# An antibody Fv against a SpoVT-AbrB domain-containing protein

The target was a SpoVT-AbrB domain-containing protein from Actinomycetes.

Target sequence: MSDRQDDGIVRHGDWIGIGNEFTGVRLRKVFTPQGERLEIEVPKRGYRILLDAMQLEIVAAQDPERFSELFAVQFGSDEEDGN

Starting Fv, with heavy (HC) and light (LC) chains each numbered sequentially: VH: EVQLVESGGGLVQPGGSLRLSCAASGLTSDVYRESWVRQAPGKGLEWVSVFALGDKTANADSVKGRFTISRDNSKNTLYLQMNSLRAEDTAVYYCARDDLLTAEVVWGQGTTVTVSS VL: DIQMTQSPSSLSASVGDRVTITCRASQSIGIVVNWYQQKPGKAPKLLIYASSRLQSGVPSRFSGSGSGTDFTLTISSLQPEDFAIYYCQEDRLGSLTTTFGPGTKVDIK

Predicted structure:
């Protein structure tokens, strides 16, 4: 069993880019022997993850504010309102 | 291959204006940031201004109110309008393009601005 | 605003030496530090991004490490073409602004 998330990719779709003024994310559907995954990558930071459909359902169920809170804790904030 | 070419530098008197241009070719991504970075003679690198996706911009405090960054997407050309120039604005001005989908950064060769009586 | 400092401001070294340059941010910035090399009369060249990731085409003797406030660029075995000025740059997520460090000059001994 491989420790690497990308070891099992047997084929893949094309990259789709999503960006804003701060960051760029690319994603694509990949096929592994264990099933389909969404590959998500942030090239500028070296972040990469493969998510299966169960994990993607969990993501879709989240309140968007959960991600804003994670961002502030994990990466810091440049906000003027006193942190 | 992405290439950036700056132009528009020259000698100008204090209080004068110049517009710098940065023409881009070979672009493969539309998720990017483009910046002006300057270097005064014998000094370090100083970030000046950025143009980002969604027409978002920011300027360094040292040039705020005097410099305006803009972009003509039809020509793939970044501009820096510099007004009320001061002697401390004397520098080589570089443009740089940061491709957010590949992590590639490309720099131009720079254009020289001299602000002197 | 984030202030970046570098240490040392300059150093002299021989070919084959291990060289270490440090950069400190005035507040925690995670892993969002880039390292640039600049030779006289040339534009800066990106070496390291995201604190530790090697840019394409950059020799493996260059490495970066650190997170939070303290970051290090290491050249494992200095080569003649490595005599240059090195700059760190913070590029924290959520801000359009960026700050370069003051630079570290690496000269031949």

All structures and binding changes came from computer predictions, and none was measured.

## CDR-H3 and its neighbours around target Lys44

The first step put glycine in place of HC Asp98, which had rested against target Lys44 and formed a salt bridge with it. With this mutation, the binder's predicted hold on the target loosened. Glycine made no lasting contact, and a new hydrogen bond from HC Arg33 to the backbone of target Glu21 did not compensate. The lost charge pair was the likely cost, and the starting design remained the current lead.

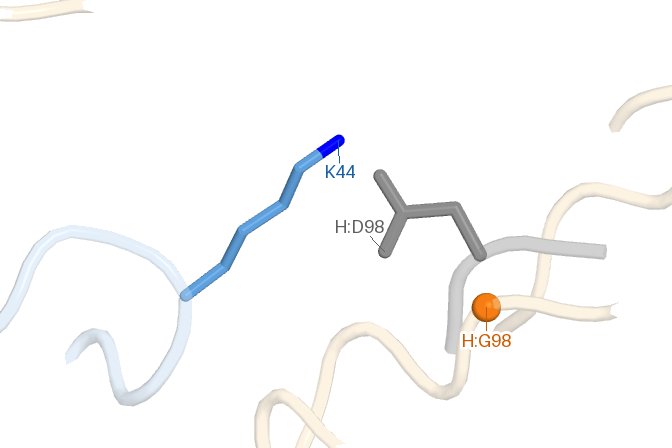
Glycine in place of HC Asp98 beside target Lys44, with the old side chain in gray, the new residue in orange and the target in blue. Each close-up shows one of several predicted models, with close polar atoms joined by dashes; only those that persist from model to model count as bonds in the text.

The second step put valine in place of HC Leu100, which had touched target Thr23 and Lys44. Predicted binding went down sharply, and leucine stayed. Valine met target Thr23 and Gly24 but no longer Lys44, suggesting that it was too short to reach the hydrocarbon stem of the lysine.

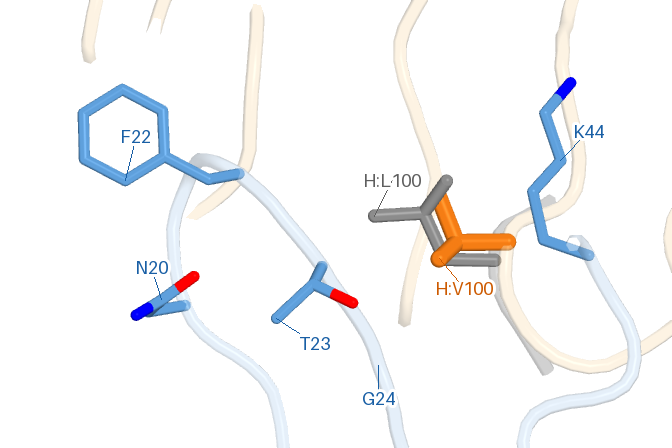
Valine in place of HC Leu100, with target Thr23, Gly24 and Lys44.

Next came tyrosine in place of HC Leu101, isoleucine in place of HC Thr102, glutamine in place of LC Ala50 and tyrosine in place of LC Leu93. HC Leu101 had covered target Gly17, Gly24 and Val25, while HC Thr102 had grazed target Pro43. LC Ala50 had met target Arg45, and LC Leu93 had lain among target Phe22, Thr23, Phe71 and Phe75.

The variant showed a large loss in computed affinity and was dropped. It could not be placed reliably on the target, so crowding by the larger side chains was only a guess.

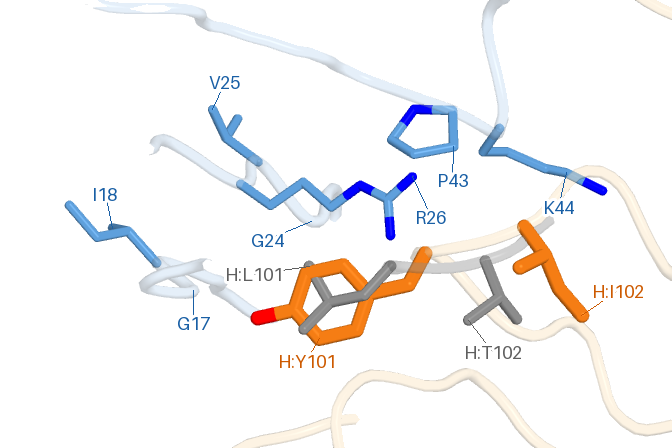
Tyrosine in place of HC Leu101 and isoleucine in place of HC Thr102, with target Gly17, Gly24, Val25 and Pro43.

The fourth step revisited three of those sites, with tryptophan in place of HC Leu101, tyrosine in place of LC Ala50 and valine in place of LC Leu93. It added tyrosine in place of LC Val32, another neighbour of target Arg45. This binder was expected to bind far less avidly than the current lead. Again no dependable arrangement emerged. Three new rings may have overfilled the interface, but no single mutation could be blamed.

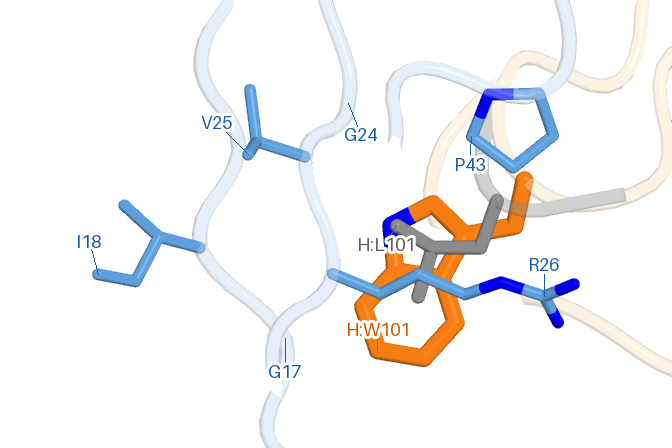
Tryptophan in place of HC Leu101, with target Gly17, Gly24, Val25 and Arg26.

The fifth step put tyrosine in place of HC Ala103, which had touched target Pro43 and Lys44, and tryptophan in place of LC Ala50, beside target Arg45. With this pair, the modelled hold loosened greatly, and both alanines stayed. The binding geometry was uncertain, though spaces that suited methyl groups plausibly lacked room for rings.

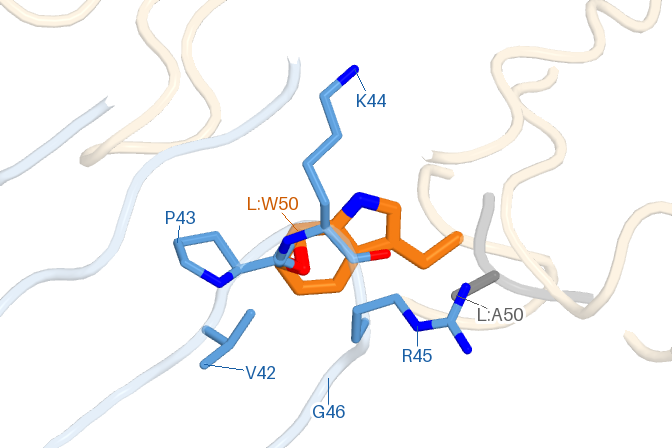
Tryptophan in place of LC Ala50, with target Pro43, Lys44, Arg45 and Gly46.

## CDR-L1 and target Phe75

The sixth step put phenylalanine in place of LC Ile29, which had made no consistent target contact. Predicted binding went up, and this variant became the current lead.

The ring lay against target Phe75 and Gly76, probably burying nonpolar surface that isoleucine had not reached. The binder also shifted. HC Leu101 gained a backbone hydrogen bond to target Arg26, LC Arg53 a salt bridge to target Glu41, and LC Leu93 a contact with target Arg45. Meanwhile, LC Tyr49 left target Lys44, and LC Asp91 lost its backbone hydrogen bond to target Arg45.

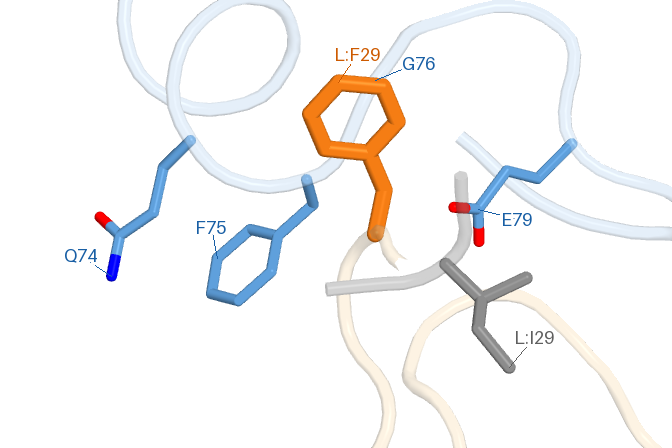
Phenylalanine in place of LC Ile29, with target Phe75 and Gly76.

The seventh step put serine in place of LC Gly30, which had only brushed target Phe75. The variant showed essentially no change in computed affinity and was not kept. Serine settled against target Phe75 while LC Phe29 lost target Gly76, so the two effects may have cancelled.

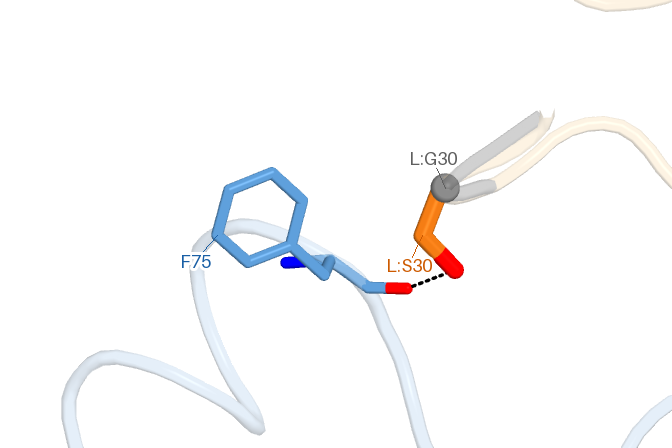
Serine in place of LC Gly30, beside target Phe75.

## The target stretch from Gly19 to Gly24

The eighth step put alanine in place of HC Leu53, which had covered target Gly19 and Asn20, and phenylalanine in place of HC Leu100, beside target Thr23 and Lys44. This binder was expected to bind less avidly than the current lead. Phenylalanine kept both contacts and added target Phe22 and Gly24, whereas alanine merely skimmed target Asn20 and Glu21. Either the lost CDR-H2 packing or an awkward fit of the ring could have been responsible.

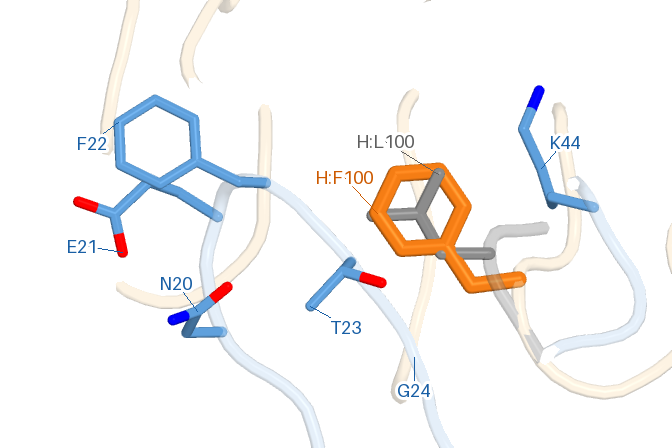
Phenylalanine in place of HC Leu100, with target Phe22, Thr23, Gly24 and Lys44.

The ninth step put glutamine in place of both HC Leu100 and HC Ala103, which had flanked target Lys44. It also put aspartate in place of LC Ala50, beside target Arg45, and histidine in place of LC Gly94, which had grazed target Phe22. With these mutations the predicted hold loosened, and none was kept.

HC Gln100 hydrogen-bonded to the backbone of target Phe22, and HC Gln103 retained alanine's contacts. LC Asp50 formed a salt bridge with target Arg45, and LC His94 met target Phe22 and Phe71. Among other rearrangements, LC Val32 and LC Leu93 lost target Arg45. Polar groups must shed water to enter an interface, and the new bonds perhaps failed to repay that cost and the lost packing.

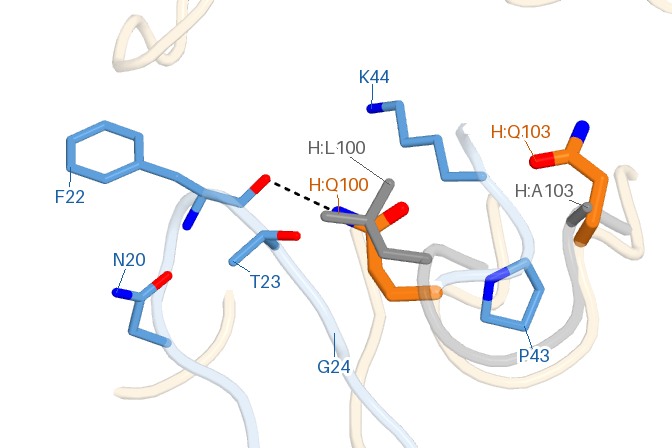
Glutamine in place of both HC Leu100 and HC Ala103, with target Phe22, Thr23, Pro43 and Lys44.

## Around target Lys44 and Arg45

The tenth step put isoleucine in place of HC Val105, alanine in place of LC Gly30 and leucine in place of LC Arg92. The old residues had lightly touched target Lys44, Phe75 and Arg45, respectively. It also put phenylalanine in place of LC Leu93, then against target Thr23, Arg45, Phe71 and Phe75. Predicted binding stayed about level, and the current lead stood.

LC Ala30 met target Phe75, and both it and LC Asp91 gained backbone hydrogen bonds to target Arg45. However, LC Phe93 kept only target Arg45 and Phe71, and LC Arg53 lost its salt bridge. The other two new residues made little or no contact. Gains and losses apparently balanced.

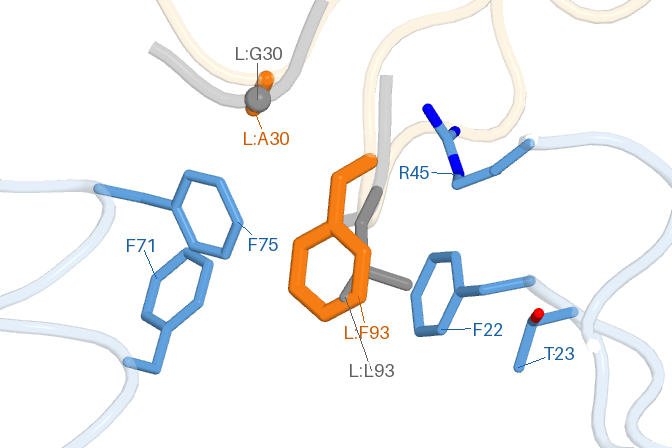
Phenylalanine in place of LC Leu93 and alanine in place of LC Gly30, with target Arg45, Phe71 and Phe75.

The eleventh step put threonine in place of HC Arg33, whose positive charge had sat near target Lys44, and leucine in place of LC Ile31, by then without a stable contact. The variant showed a gain in computed affinity and became the current lead.

HC Thr33 just brushed target Glu21, as LC Leu31 did target Arg45. LC Gly30 and LC Asp91 gained backbone hydrogen bonds to target Arg45, while LC Arg53 lost its bridge to target Glu41. Relief of charge repulsion was a plausible cause, although neither mutation was tested alone.

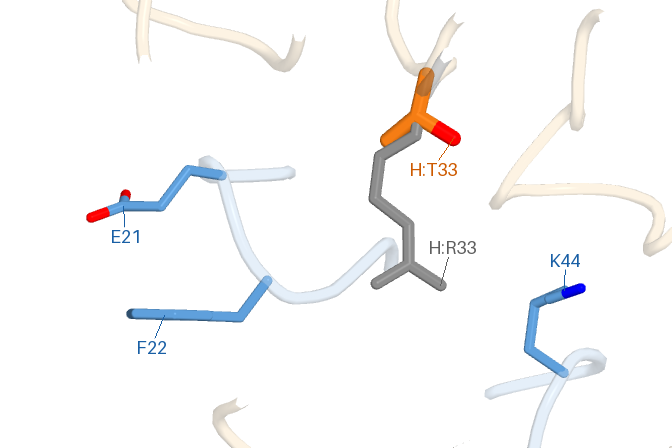
Threonine in place of HC Arg33, with target Glu21, Phe22 and Lys44.

The twelfth step put glutamate in place of LC Leu93, which had touched target Arg45, Phe71 and Phe75. At sites without lasting contacts, it added histidine in place of HC Ser29, methionine in place of HC Glu34 and threonine in place of LC Ser51. This binder was expected to bind more avidly than the current lead, and all four mutations were carried forward.

LC Glu93 preserved leucine's contacts and added a salt bridge to target Arg45. Its methylene groups probably supplied packing while its carboxylate paired with the arginine. The other three residues stayed off the target, though indirect effects remained possible.

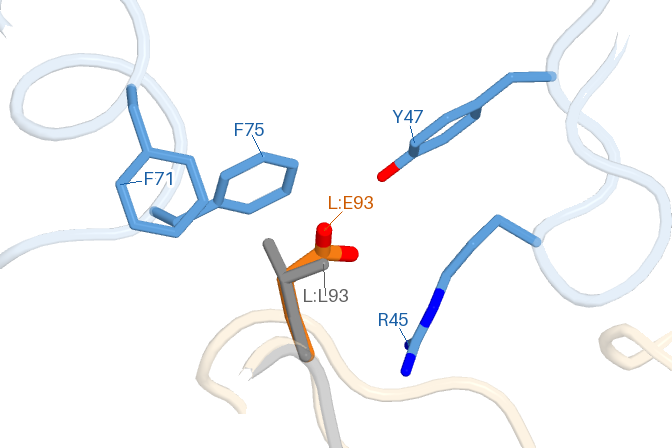
Glutamate in place of LC Leu93, with target Arg45, Phe71 and Phe75.

The thirteenth step restored glutamate in place of HC Met34, away from the target, and leucine in place of the salt-bridging LC Glu93. It also put asparagine in place of LC Gly30 and serine in place of LC Arg53, which had hydrogen-bonded to target Arg45 and the backbone of target Gly46, respectively. Predicted binding went down, and the set was discarded.

Both hydrogen bonds and the salt bridge vanished, which together probably explained the decline. LC Asn30 rested on target Phe75, LC Leu93 kept only target Phe71, and LC Ser53 made no lasting contact.

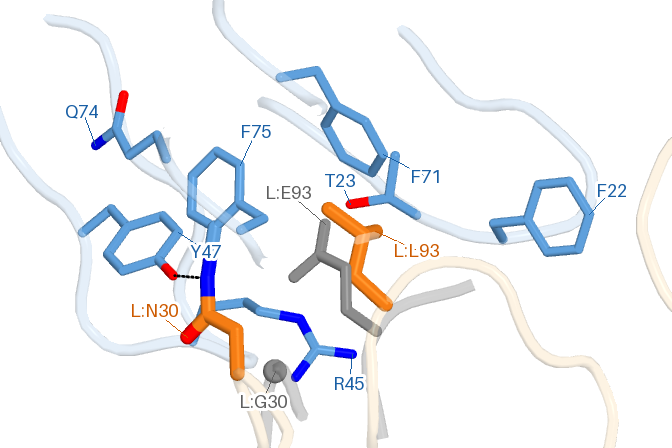
Leucine in place of LC Glu93 and asparagine in place of LC Gly30, with target Arg45, Phe71 and Phe75.

## The LC framework and the two CDR3 loops

The fourteenth step put threonine in place of LC Tyr49, a framework residue lying against target Pro43. With this mutation the modelled hold was about unchanged, and tyrosine stayed. Threonine fell short of the target, and LC Arg53 lost its bond to target Gly46 and approached the like-charged target Arg26. The contacts did not explain why this cost so little.

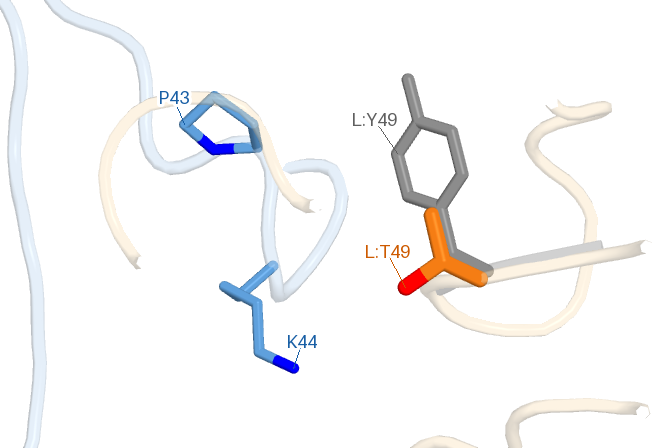
Threonine in place of LC Tyr49, with target Pro43 and Lys44.

The fifteenth step put threonine in place of HC Leu100, still beside target Thr23 and Lys44, and tryptophan in place of LC Leu96, which had touched target Glu21 and Phe22. The variant showed a large loss in computed affinity and was dropped.

Tryptophan kept the same partners, but threonine lost target Thr23, and HC Leu101 lost its backbone bond to target Arg26. Like valine earlier, this short, beta-branched residue seemed unable to span target Thr23 and Lys44, although tryptophan may have shared the blame.

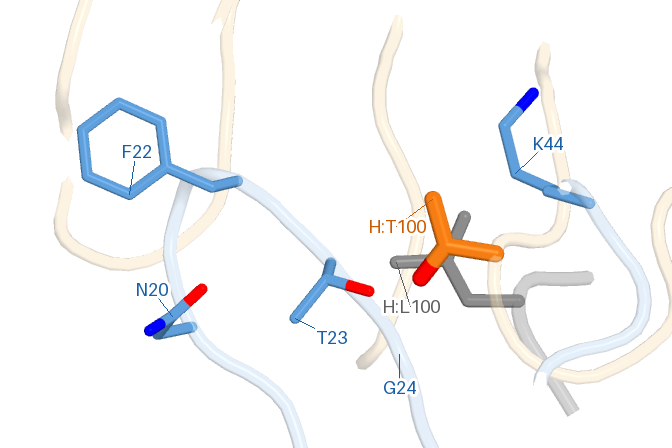
Threonine in place of HC Leu100, with target Thr23, Gly24 and Lys44.

The sixteenth step put phenylalanine in place of LC Arg92, which had only grazed target Arg45. This binder was expected to bind about as avidly as the current lead and was not adopted. The ring's contact was equally marginal, suggesting that this side chain mattered little.

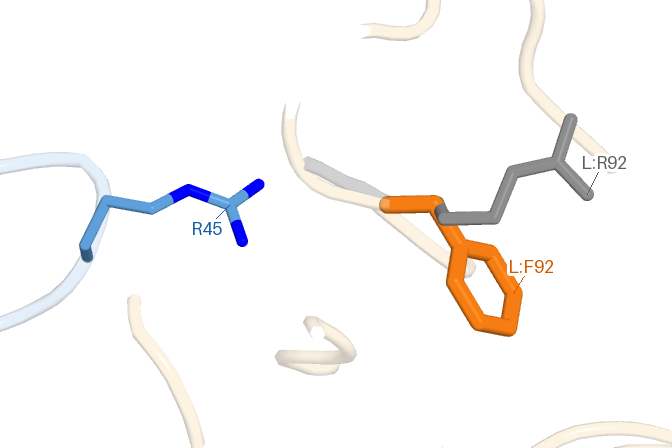
Phenylalanine in place of LC Arg92, beside target Arg45.

## The interface as a whole

The best design came from the twelfth step and was predicted to bind far better than the start, with a confidently modelled interface. It carried His29, Thr33 and Met34 in the HC, and Phe29, Leu31, Thr51 and Glu93 in the LC.

Its sequence: VH: EVQLVESGGGLVQPGGSLRLSCAASGLTHDVYTMSWVRQAPGKGLEWVSVFALGDKTANADSVKGRFTISRDNSKNTLYLQMNSLRAEDTAVYYCARDDLLTAEVVWGQGTTVTVSS VL: DIQMTQSPSSLSASVGDRVTITCRASQSFGLVVNWYQQKPGKAPKLLIYATSRLQSGVPSRFSGSGSGTDFTLTISSLQPEDFAIYYCQEDREGSLTTTFGPGTKVDIK

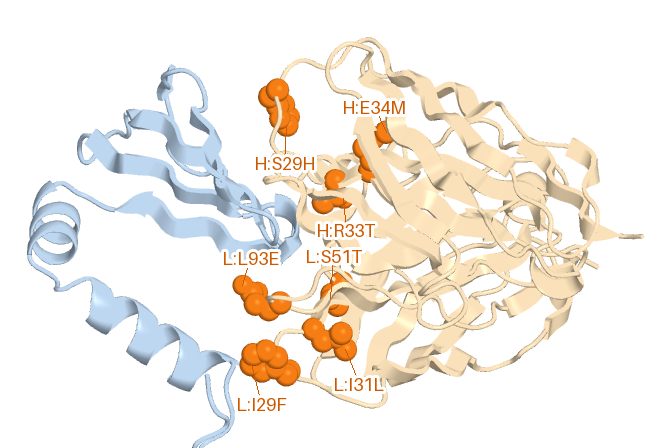
The final complex, with the target in pale blue, the binder in pale orange and side chains that differed from the start as orange spheres.

The predictions favored acidic partners for target Lys44 and Arg45, supplied by HC Asp98, LC Asp91 and LC Glu93, and an aromatic ring at LC position 29 against target Phe75. They favored leucine at HC position 100 to span target Thr23 and Lys44. On the weaker evidence of combined mutations, they also favored leucines at HC positions 53 and 101 over the target's glycine-rich strands, alanines at HC position 103 and LC position 50, and a neutral residue at HC position 33.

The changes to avoid, by the same predictions, were removing the salt bridges to target Lys44 and Arg45, shortening HC Leu100, and adding several bulky rings where small or aliphatic side chains already met the target.